Side-chain swaps in a minibinder for NADH-quinone oxidoreductase subunit C

The starting design is a 68-residue minibinder that lays its first and fourth helices against NADH-quinone oxidoreductase subunit C from an Armatimonadota bacterium. All structures and binding outcomes here are computed, and none is measured at the bench.

Target sequence: MSETTESTVRKAFPEAVLDASEIDGVLNLKLAANFLLDVCRLLYSHDDLSFDYLADITAIDWRDRIEVVYRLTNLATNAKVVLRVDLDRNDPQVESVSSVWKGAEWQEREVYDLMGVRFIGHPDLRRILLPEDWEGHPLRKDYVIPD

Starting design: SKEERAEVVKQAIKKYVEVLPKDQAEQVKKAIKEDNSKETIRLLKKYAENREARLLLVLYREILKLKN

Co-folded model of the target and the binder:
């Protein structure tokens, strides 16, 4: 499954995969951010892949970059894959995957709210946890709690 | 609506409390269950080097403002 998944992505998008590794038995693909949506569409729709479940979207502040992590599952086989994209910490943006999995809409709003990642093409990208006028993104490492 | 956002925030608090180290999570959950806002804030400030504790502090204060 892991070799089929990686080889299928590389065949379809030769420049998309920047690195591939296995972490705790799960394939992890580091993708060039501009290929994320195309790869997600392939992973969802390809008959041999069928990653129909987006388990979560999270973001990690590495101080020099923001990494967005997508955990995908094929519910029928329990196969899993993790996608990782690195974004510019000062202007983090990537295309929304809400067109592939409806569940991404709320998760992307949460990541936007807490980490400040902009998901381009999201139908209604606005804060979901904090008030609209809240300043800053609380999960960032440089965030200072107001008094 | 105010009620809908309060529910989303409450669900987020439950989610992020579980991300804390086990001993910290248990203390915070107990304080919340006891409706002890002073102790809850004290614990979250104590643990604030952990970014999830800082997030919880922000969310918990937001719940208190929403008066739910």
């Amino acid at each position: 499954m892991s070799e089929t998944t990686e080889s299928t992505v590389r065949k379809a998008f030769p420049e998309a995969v920047l690195d591939a590794s296995e972490i705790d038995g799960v394939l992890n693909l580091k993708l060039a951010a501009n290929f994320l949506l195309d790869v997600c569409r392939l992973l969802y729709s390809h008959d041999d892949l069928s990653f129909d479940y987006l388990a979560d979207i999270t973001a990690i502040d590495w101080r020099d970059r923001i990494e967005v992590v997508y955990r995908l599952t094929n519910l029928a086989t329990n196969a899993k894959v993790v996608l990782r994209v690195d974004l510019d910490r000062n202007d983090p943006q990537v295309e929304s995957v809400s067109s592939v999995w409806k569940g991404a809409e709320w998760q992307e709003r949460e990541v936007y709210d807490l980490m400040g990642v902009r998901f381009i093409g999201h139908p209604d990208l606005r804060r979901i946890l904090l008030p609209e006028d809240w300043e800053g993104h609380p999960l960032r490492k440089d965030y200072v709690i107001p008094d | 609506s105010k009620e809908e956002r309060a529910e989303v925030v409450k669900q987020a608090i439950k989610k992020y409390v579980e991300v804390l180290p086990k001993d910290q999570a248990e203390q915070v959950k107990k304080a919340i269950k006891e409706d002890n806002s002073k102790e809850t804030i004290r614990l979250l400030k104590k643990y604030a080097e952990n970014r999830e504790a800082r997030l919880l502090l922000v969310l918990y204060r937001e719940i208190l403002k929403l008066k739910n």

On binder helix 1, V8 rests against the target's I128, while V9 and A12 meet its L129, both in a loop. Binder K15 forms a salt bridge with E110 on a target helix, and binder Y16 hydrogen-bonds to that glutamate while touching L114.

On binder helix 4, R51 and L55 meet the target's L139, with L55 also reaching L114 and P138. Binder R54 lies along target I145, V58 sits against W134 and I145, R61 hydrogen-bonds to the P146 backbone, and E62 touches P131. Residues numbered above 100 are always the target's, and lower ones are the binder's unless stated otherwise. Each mutant is made from, and compared with, the working design, meaning the best so far.

1. Does Y16I/V58R make the binder bind better? Prediction: no, it binds far worse, and the start remains the working design. The mutant cannot be placed reliably on the target, so its contacts are unknown. Isoleucine cannot supply tyrosine's hydrogen bond to target E110, and arginine brings bulk and charge to a nonpolar spot by W134 and I145. Either swap could be responsible.

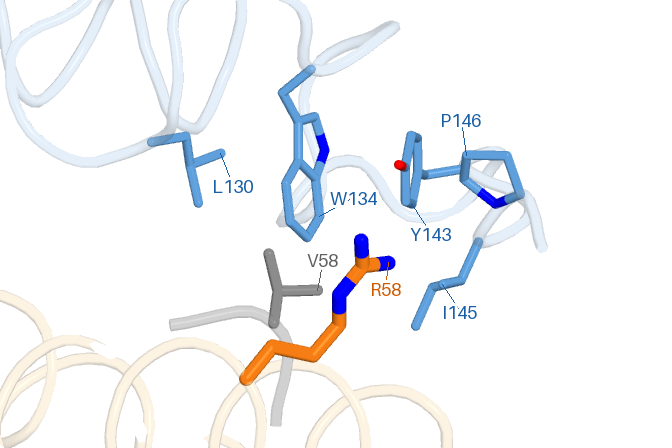
V58R near target W134, Y143 and I145, with the old side chain gray, the new one orange and target residues blue. Each close-up shows one of several predicted models, with close polar atoms joined by dashes; the text goes by what most predictions agree on, which may be fewer bonds.

2. If V8R is the only difference, does binding stay the same? Prediction: no, it increases greatly, and R8 enters the working design. Like valine, arginine lies against target I128, but it also hydrogen-bonds to that residue's backbone. Nearby, binder R5 picks up L129 and P131, though Y16 sits less snugly against E110. A long hydrogen-bond donor probably suits this spot because loops often leave backbone carbonyls unpaired.

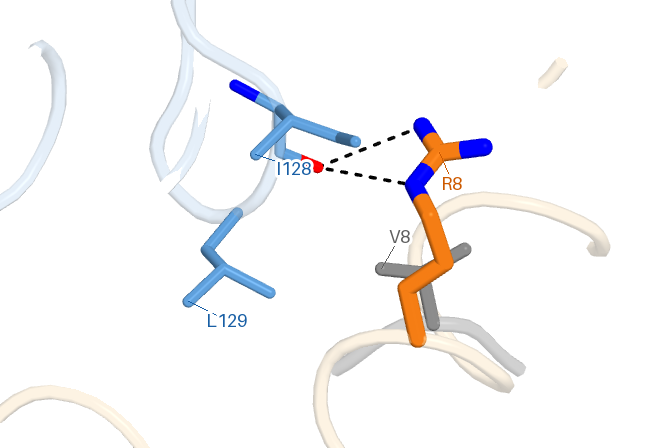
V8R beside the target's I128 and L129.

3. Does E52Y/E62F bind more tightly than the working design? Prediction: yes, more tightly, and both swaps are carried forward. On helix 4, E52 has no lasting partner, whereas Y52 reaches target L139. F62 takes over glutamate's contact with P131. Elsewhere, binder R5 trades its P131 contact for a bond to the L130 backbone, and L59 leaves L129. Aromatic rings plausibly suit leucine and proline better than carboxylates do, but the credit cannot be divided here.

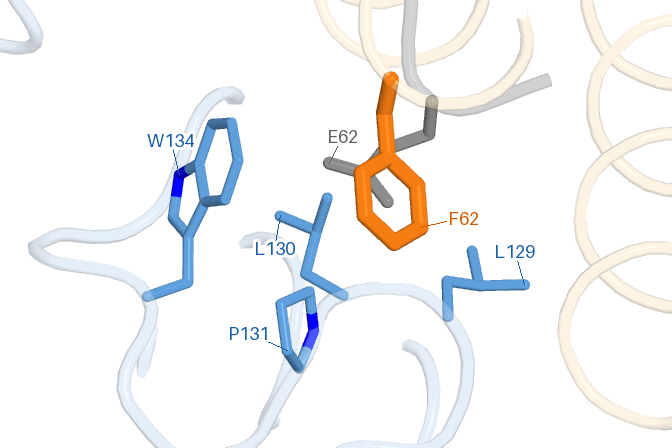
E62F with target L129, L130, P131 and W134.

4. How does binding shift, if at all, with R8V? Prediction: it shifts downward, so R8 stays. The restored valine touches target W106 and I128 but cannot hydrogen-bond to the I128 backbone. Binder R5 takes up such a bond, apparently without making good the loss. The reversal supports the idea that position 8 benefits from arginine's reach and polar tip.

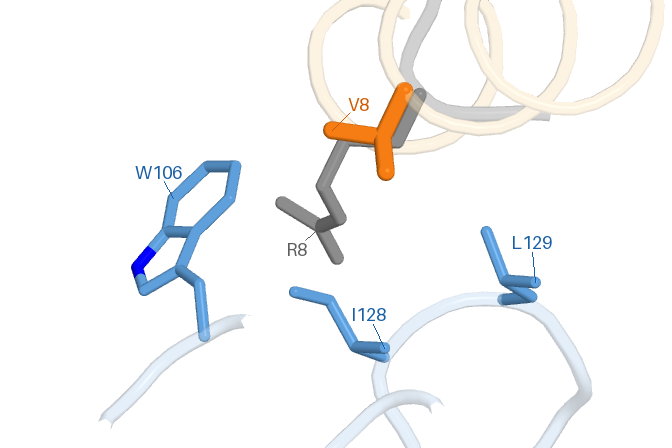
R8V next to target W106, I128 and L129.

5. Is R5Y/L57Y a gain, a loss or neutral for binding? Prediction: a loss, and neither swap is kept. Y5 preserves arginine's bonds to the backbone of target L129 and L130. Y57 settles against I145, which leucine only grazes, and bonds to the P146 backbone. Meanwhile binder V9 loses L129, and V58 trades I145 for Y143. The rings may unsettle their neighbours, though neither can be blamed alone.

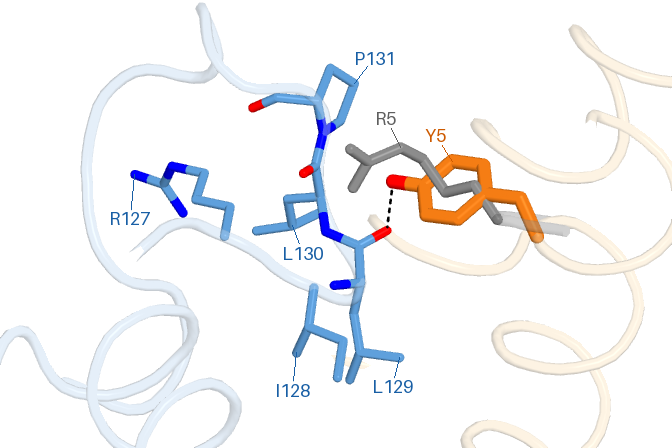
R5Y alongside the target stretch from R127 to P131.

6. Does R51V improve binding? Prediction: yes, binding goes up, and V51 joins the working design. Arginine at this helix 4 position lies against target L139, while valine meets K141. One plausible reading is that a compact, uncharged side chain can rest along the lysine's hydrocarbon stem without bringing another positive charge close.

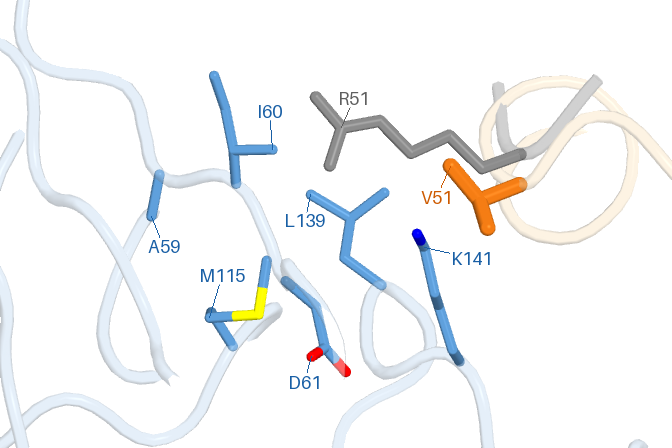
R51V amid target residues including A59, L139 and K141.

7. With F62R as the only change, does binding hold steady? Prediction: no, it decreases, so F62 stays. In the working design the phenylalanine covers both L130 and P131 of the target, and arginine keeps only P131. On helix 1, R8 also loses its bond to the I128 backbone. This patch seems to prefer a nonpolar partner.

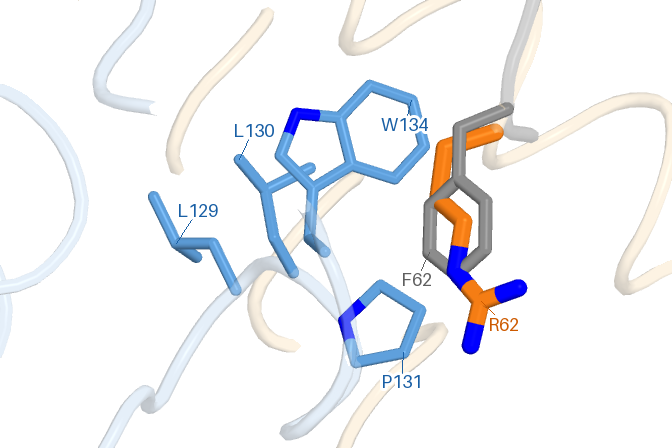
F62R by the target's L129, L130, P131 and W134.

8. Does the F62L mutant hold the target more tightly? Prediction: no, about as tightly, and the working design keeps F62. Leucine touches both L130 and P131, as the ring does. Binder R54 and R61 lose their bonds to the backbone of target Y143 and P146, at no evident net cost. Position 62 therefore appears to need hydrophobic bulk, aromatic or otherwise.

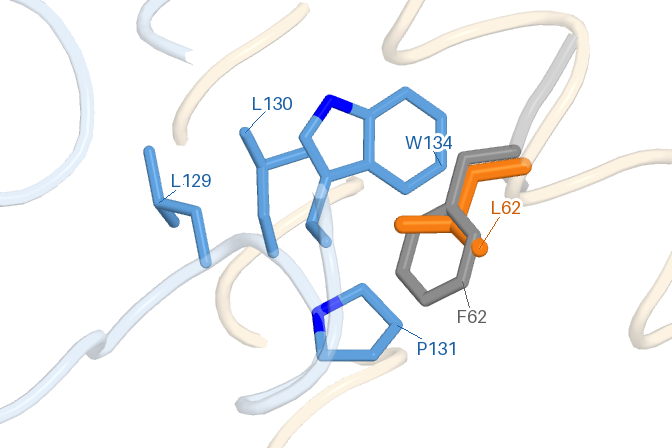
F62L with L130, P131 and W134 of the target.

9. Which way, if any, does Y16H move binding? Prediction: downward, and Y16 is retained. Histidine still hydrogen-bonds to target E110, but the smaller ring gives up tyrosine's close fit against E110 and L114. Binder R54 also loses its bond to Y143. A hydrogen bond alone seems insufficient at this helix 1 position.

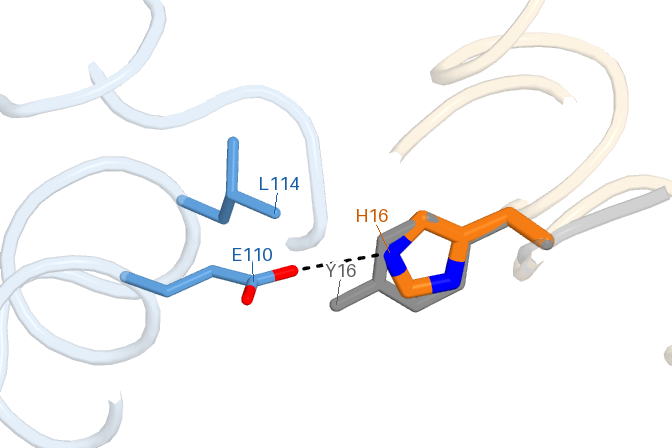
Y16H beside target E110 and L114.

10. Should we call D35T/V58L a gain, a loss or neutral? Prediction: a large loss, so the pair is dropped. Position 35, in a binder loop, has no persistent target contact before or after. L58 keeps valine's partners, W134, P138 and I145, and adds Y143, yet its neighbours R54, L57 and R61 all lose interactions with the target. Leucine may wedge helix 4 away, although an effect of D35T on the fold cannot be excluded.

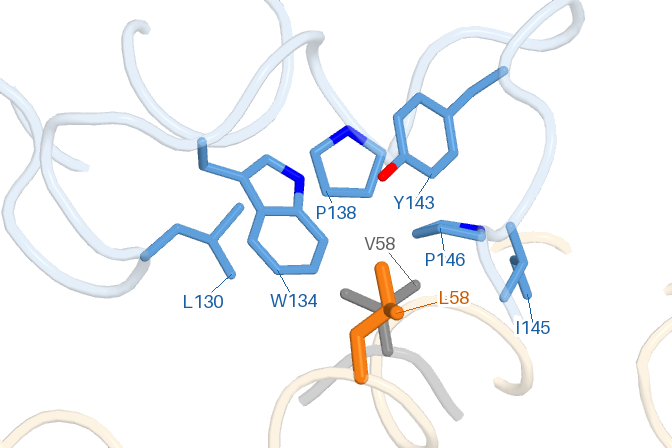
V58L among target W134, P138, Y143 and I145.

11. Does A12V make for better binding? Prediction: no, it binds worse, and A12 stays. Both side chains touch target L129. With valine, binder K15 gains a salt bridge to the target's D56, but Y16 fits less closely against E110, and L57 and R61 lose their holds on I145 and P146. The branched side chain probably takes up enough room to shift how both helices sit.

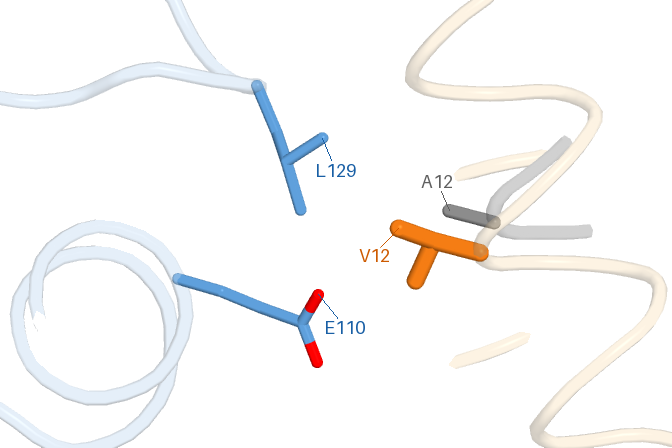
A12V with the target's E110 and L129.

12. If only V51K/R61K changes, is binding the same? Prediction: no, it decreases, and the working design stands. K51 meets target L139 in place of K141, much as the original arginine does. K61 merely brushes P146, losing arginine's bond to its backbone. The returning positive charge at 51 and the shorter donor at 61 are both plausible causes.

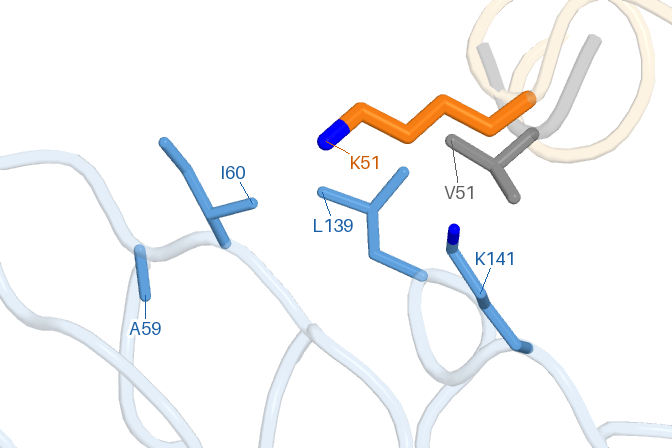
V51K near target A59, I60, L139 and K141.

13. Does L55G bind more tightly than the working design? Prediction: no, less tightly, so L55 remains. Leucine on helix 4 spans target L114, P138 and L139, whereas glycine hardly reaches the last two. On helix 1, A12 loses L129 and Y16 loses E110, meeting the target's T58 instead. Removing the side chain likely leaves a hollow that lets the binder slip, and glycine may also loosen the helix.

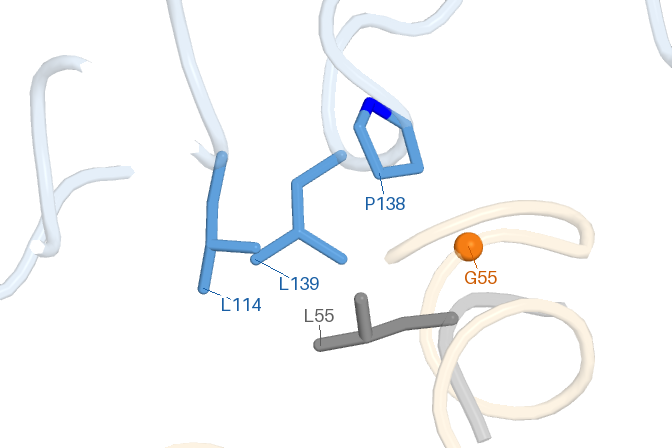
L55G with target L114, P138 and L139.

14. What shift in binding, if any, comes with V58I? Prediction: a steep one downward, and V58 stays. Isoleucine keeps target W134, P138 and I145 and adds Y143, while binder L57 loses I145 and R61 loses its bond to P146. This echoes V58L, now without a second swap. A single extra carbon appears to overfill the site, so touching more of the target need not mean fitting it better.

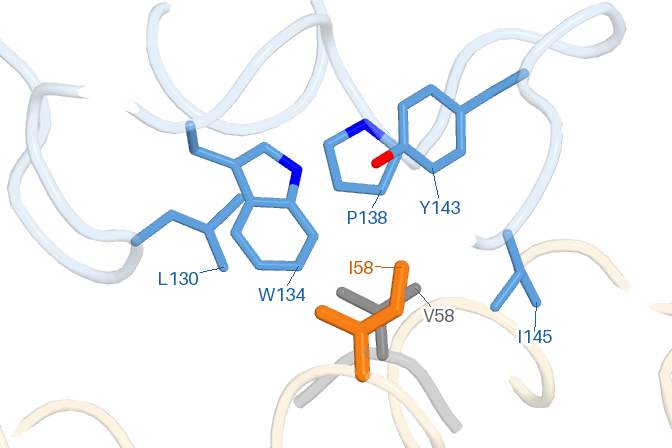
V58I amid the target's W134, P138, Y143 and I145.

15. Is V19E a gain, a loss or neutral? Prediction: neutral, and the swap is not adopted. Neither valine nor glutamate at this helix 1 position engages the target consistently, which probably explains why the new charge is tolerated. Binder R5 gains a bond to the I128 backbone with no apparent benefit.

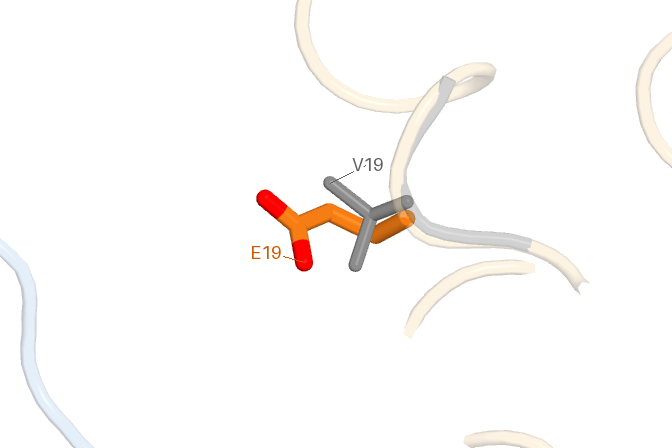
V19E, with no target residue near enough to draw.

16. Does L55A help the binder bind? Prediction: no, it binds worse, and leucine is kept. Alanine still touches target P138 and L139 but falls short of L114. Binder R54 moves its backbone bond from Y143 to K141, and R61 loses its bond to P146. Since alanine favors helices, missing hydrophobic volume is the likelier explanation common to this mutant and L55G.

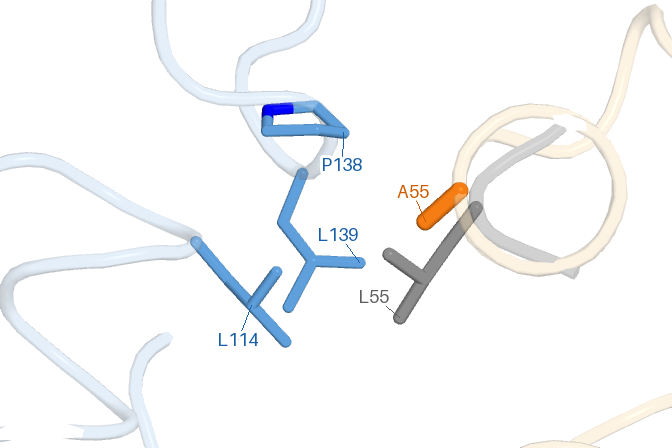
L55A next to L114, P138 and L139 of the target.

17. Does binding remain the same with V9L/Y16F? Prediction: no, it falls sharply, and neither swap is carried forward. F16 keeps target L114 but, lacking the hydroxyl, loses E110. L9 only skims L129 and L130, where valine sits against L129, and binder R5 also draws back from L129. The lost hydrogen bond and the poorer fit at position 9 may both contribute.

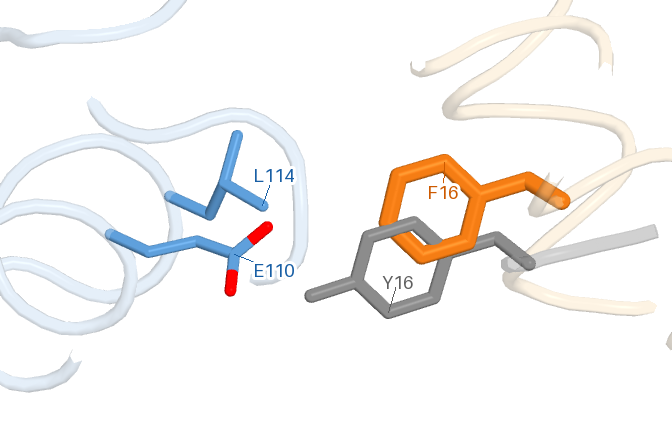
Y16F by the target's E110 and L114.

18. Is R8K/V9A a tighter binder than the working design? Prediction: no, a much weaker one, so R8 and V9 stay. Lysine touches target I128 but lacks arginine's backbone bond there and its contact with W106. Alanine scarcely reaches L129. Binder R5 also lets go of L129 and ends up near the like-charged target R126. Together, the swaps seem to loosen helix 1 from this loop.

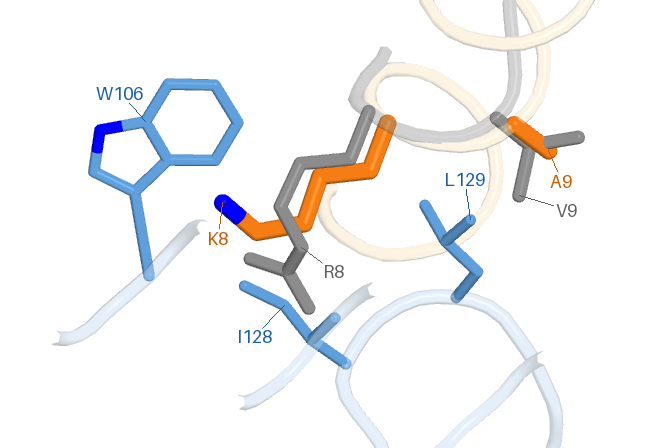
R8K/V9A with target W106, I128 and L129.

19. How does binding respond, if at all, to V51E/F62K? Prediction: it shifts far downward, and the working design is unchanged. E51 touches target L139 and forms a salt bridge with K141, while K62 keeps P131 but loses L130, as R62 does. An exposed salt bridge often repays little of the cost of shedding water, and this one may fail to offset the lost nonpolar contact. The effect of E51 alone remains unknown.

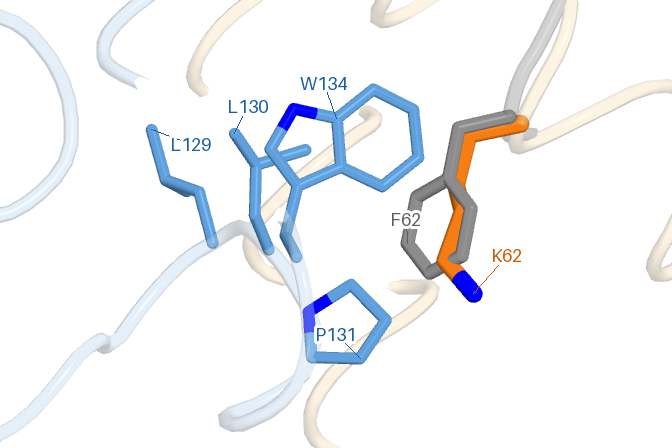
F62K near target L129, L130, P131 and W134.

The best design of the series is mutant 6, which carries V8R/R51V/E52Y/E62F relative to the start. It is predicted to bind far better than the start, and its interface is modelled with confidence.

Final design: SKEERAERVKQAIKKYVEVLPKDQAEQVKKAIKEDNSKETIRLLKKYAENVYARLLLVLYRFILKLKN

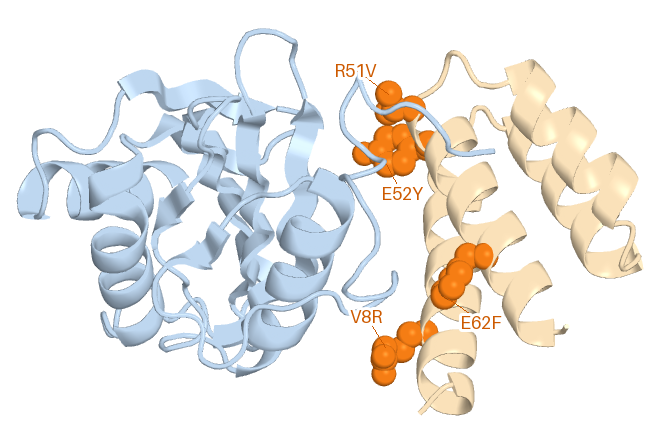
The whole final complex, with the target pale blue, the binder pale orange and the side chains that differ from the start as orange spheres.

So what does this target want from a binder? On helix 1, the predictions favor arginine at 8, bonding to the backbone of target I128, with R5 engaging the same loop. They favor a small alanine at 12 against L129, and tyrosine at 16, which both bonds to E110 and covers L114. V9 also meets L129, though it is only ever changed alongside another residue.

On helix 4, they favor a full-sized leucine at 55, nothing larger than valine at 58, and phenylalanine or leucine at 62 against target L130 and P131. Valine is preferred to arginine at 51, beside K141. Y52 against L139 and R61 at the P146 backbone fit the picture, although their support comes from paired swaps.

The predictions argue against enlarging 12 or 58, shrinking 16 or 55, and placing a charge at 62. Overall, they favor closely sized nonpolar side chains, flanked by arginines that reach the backbone of the target's loops.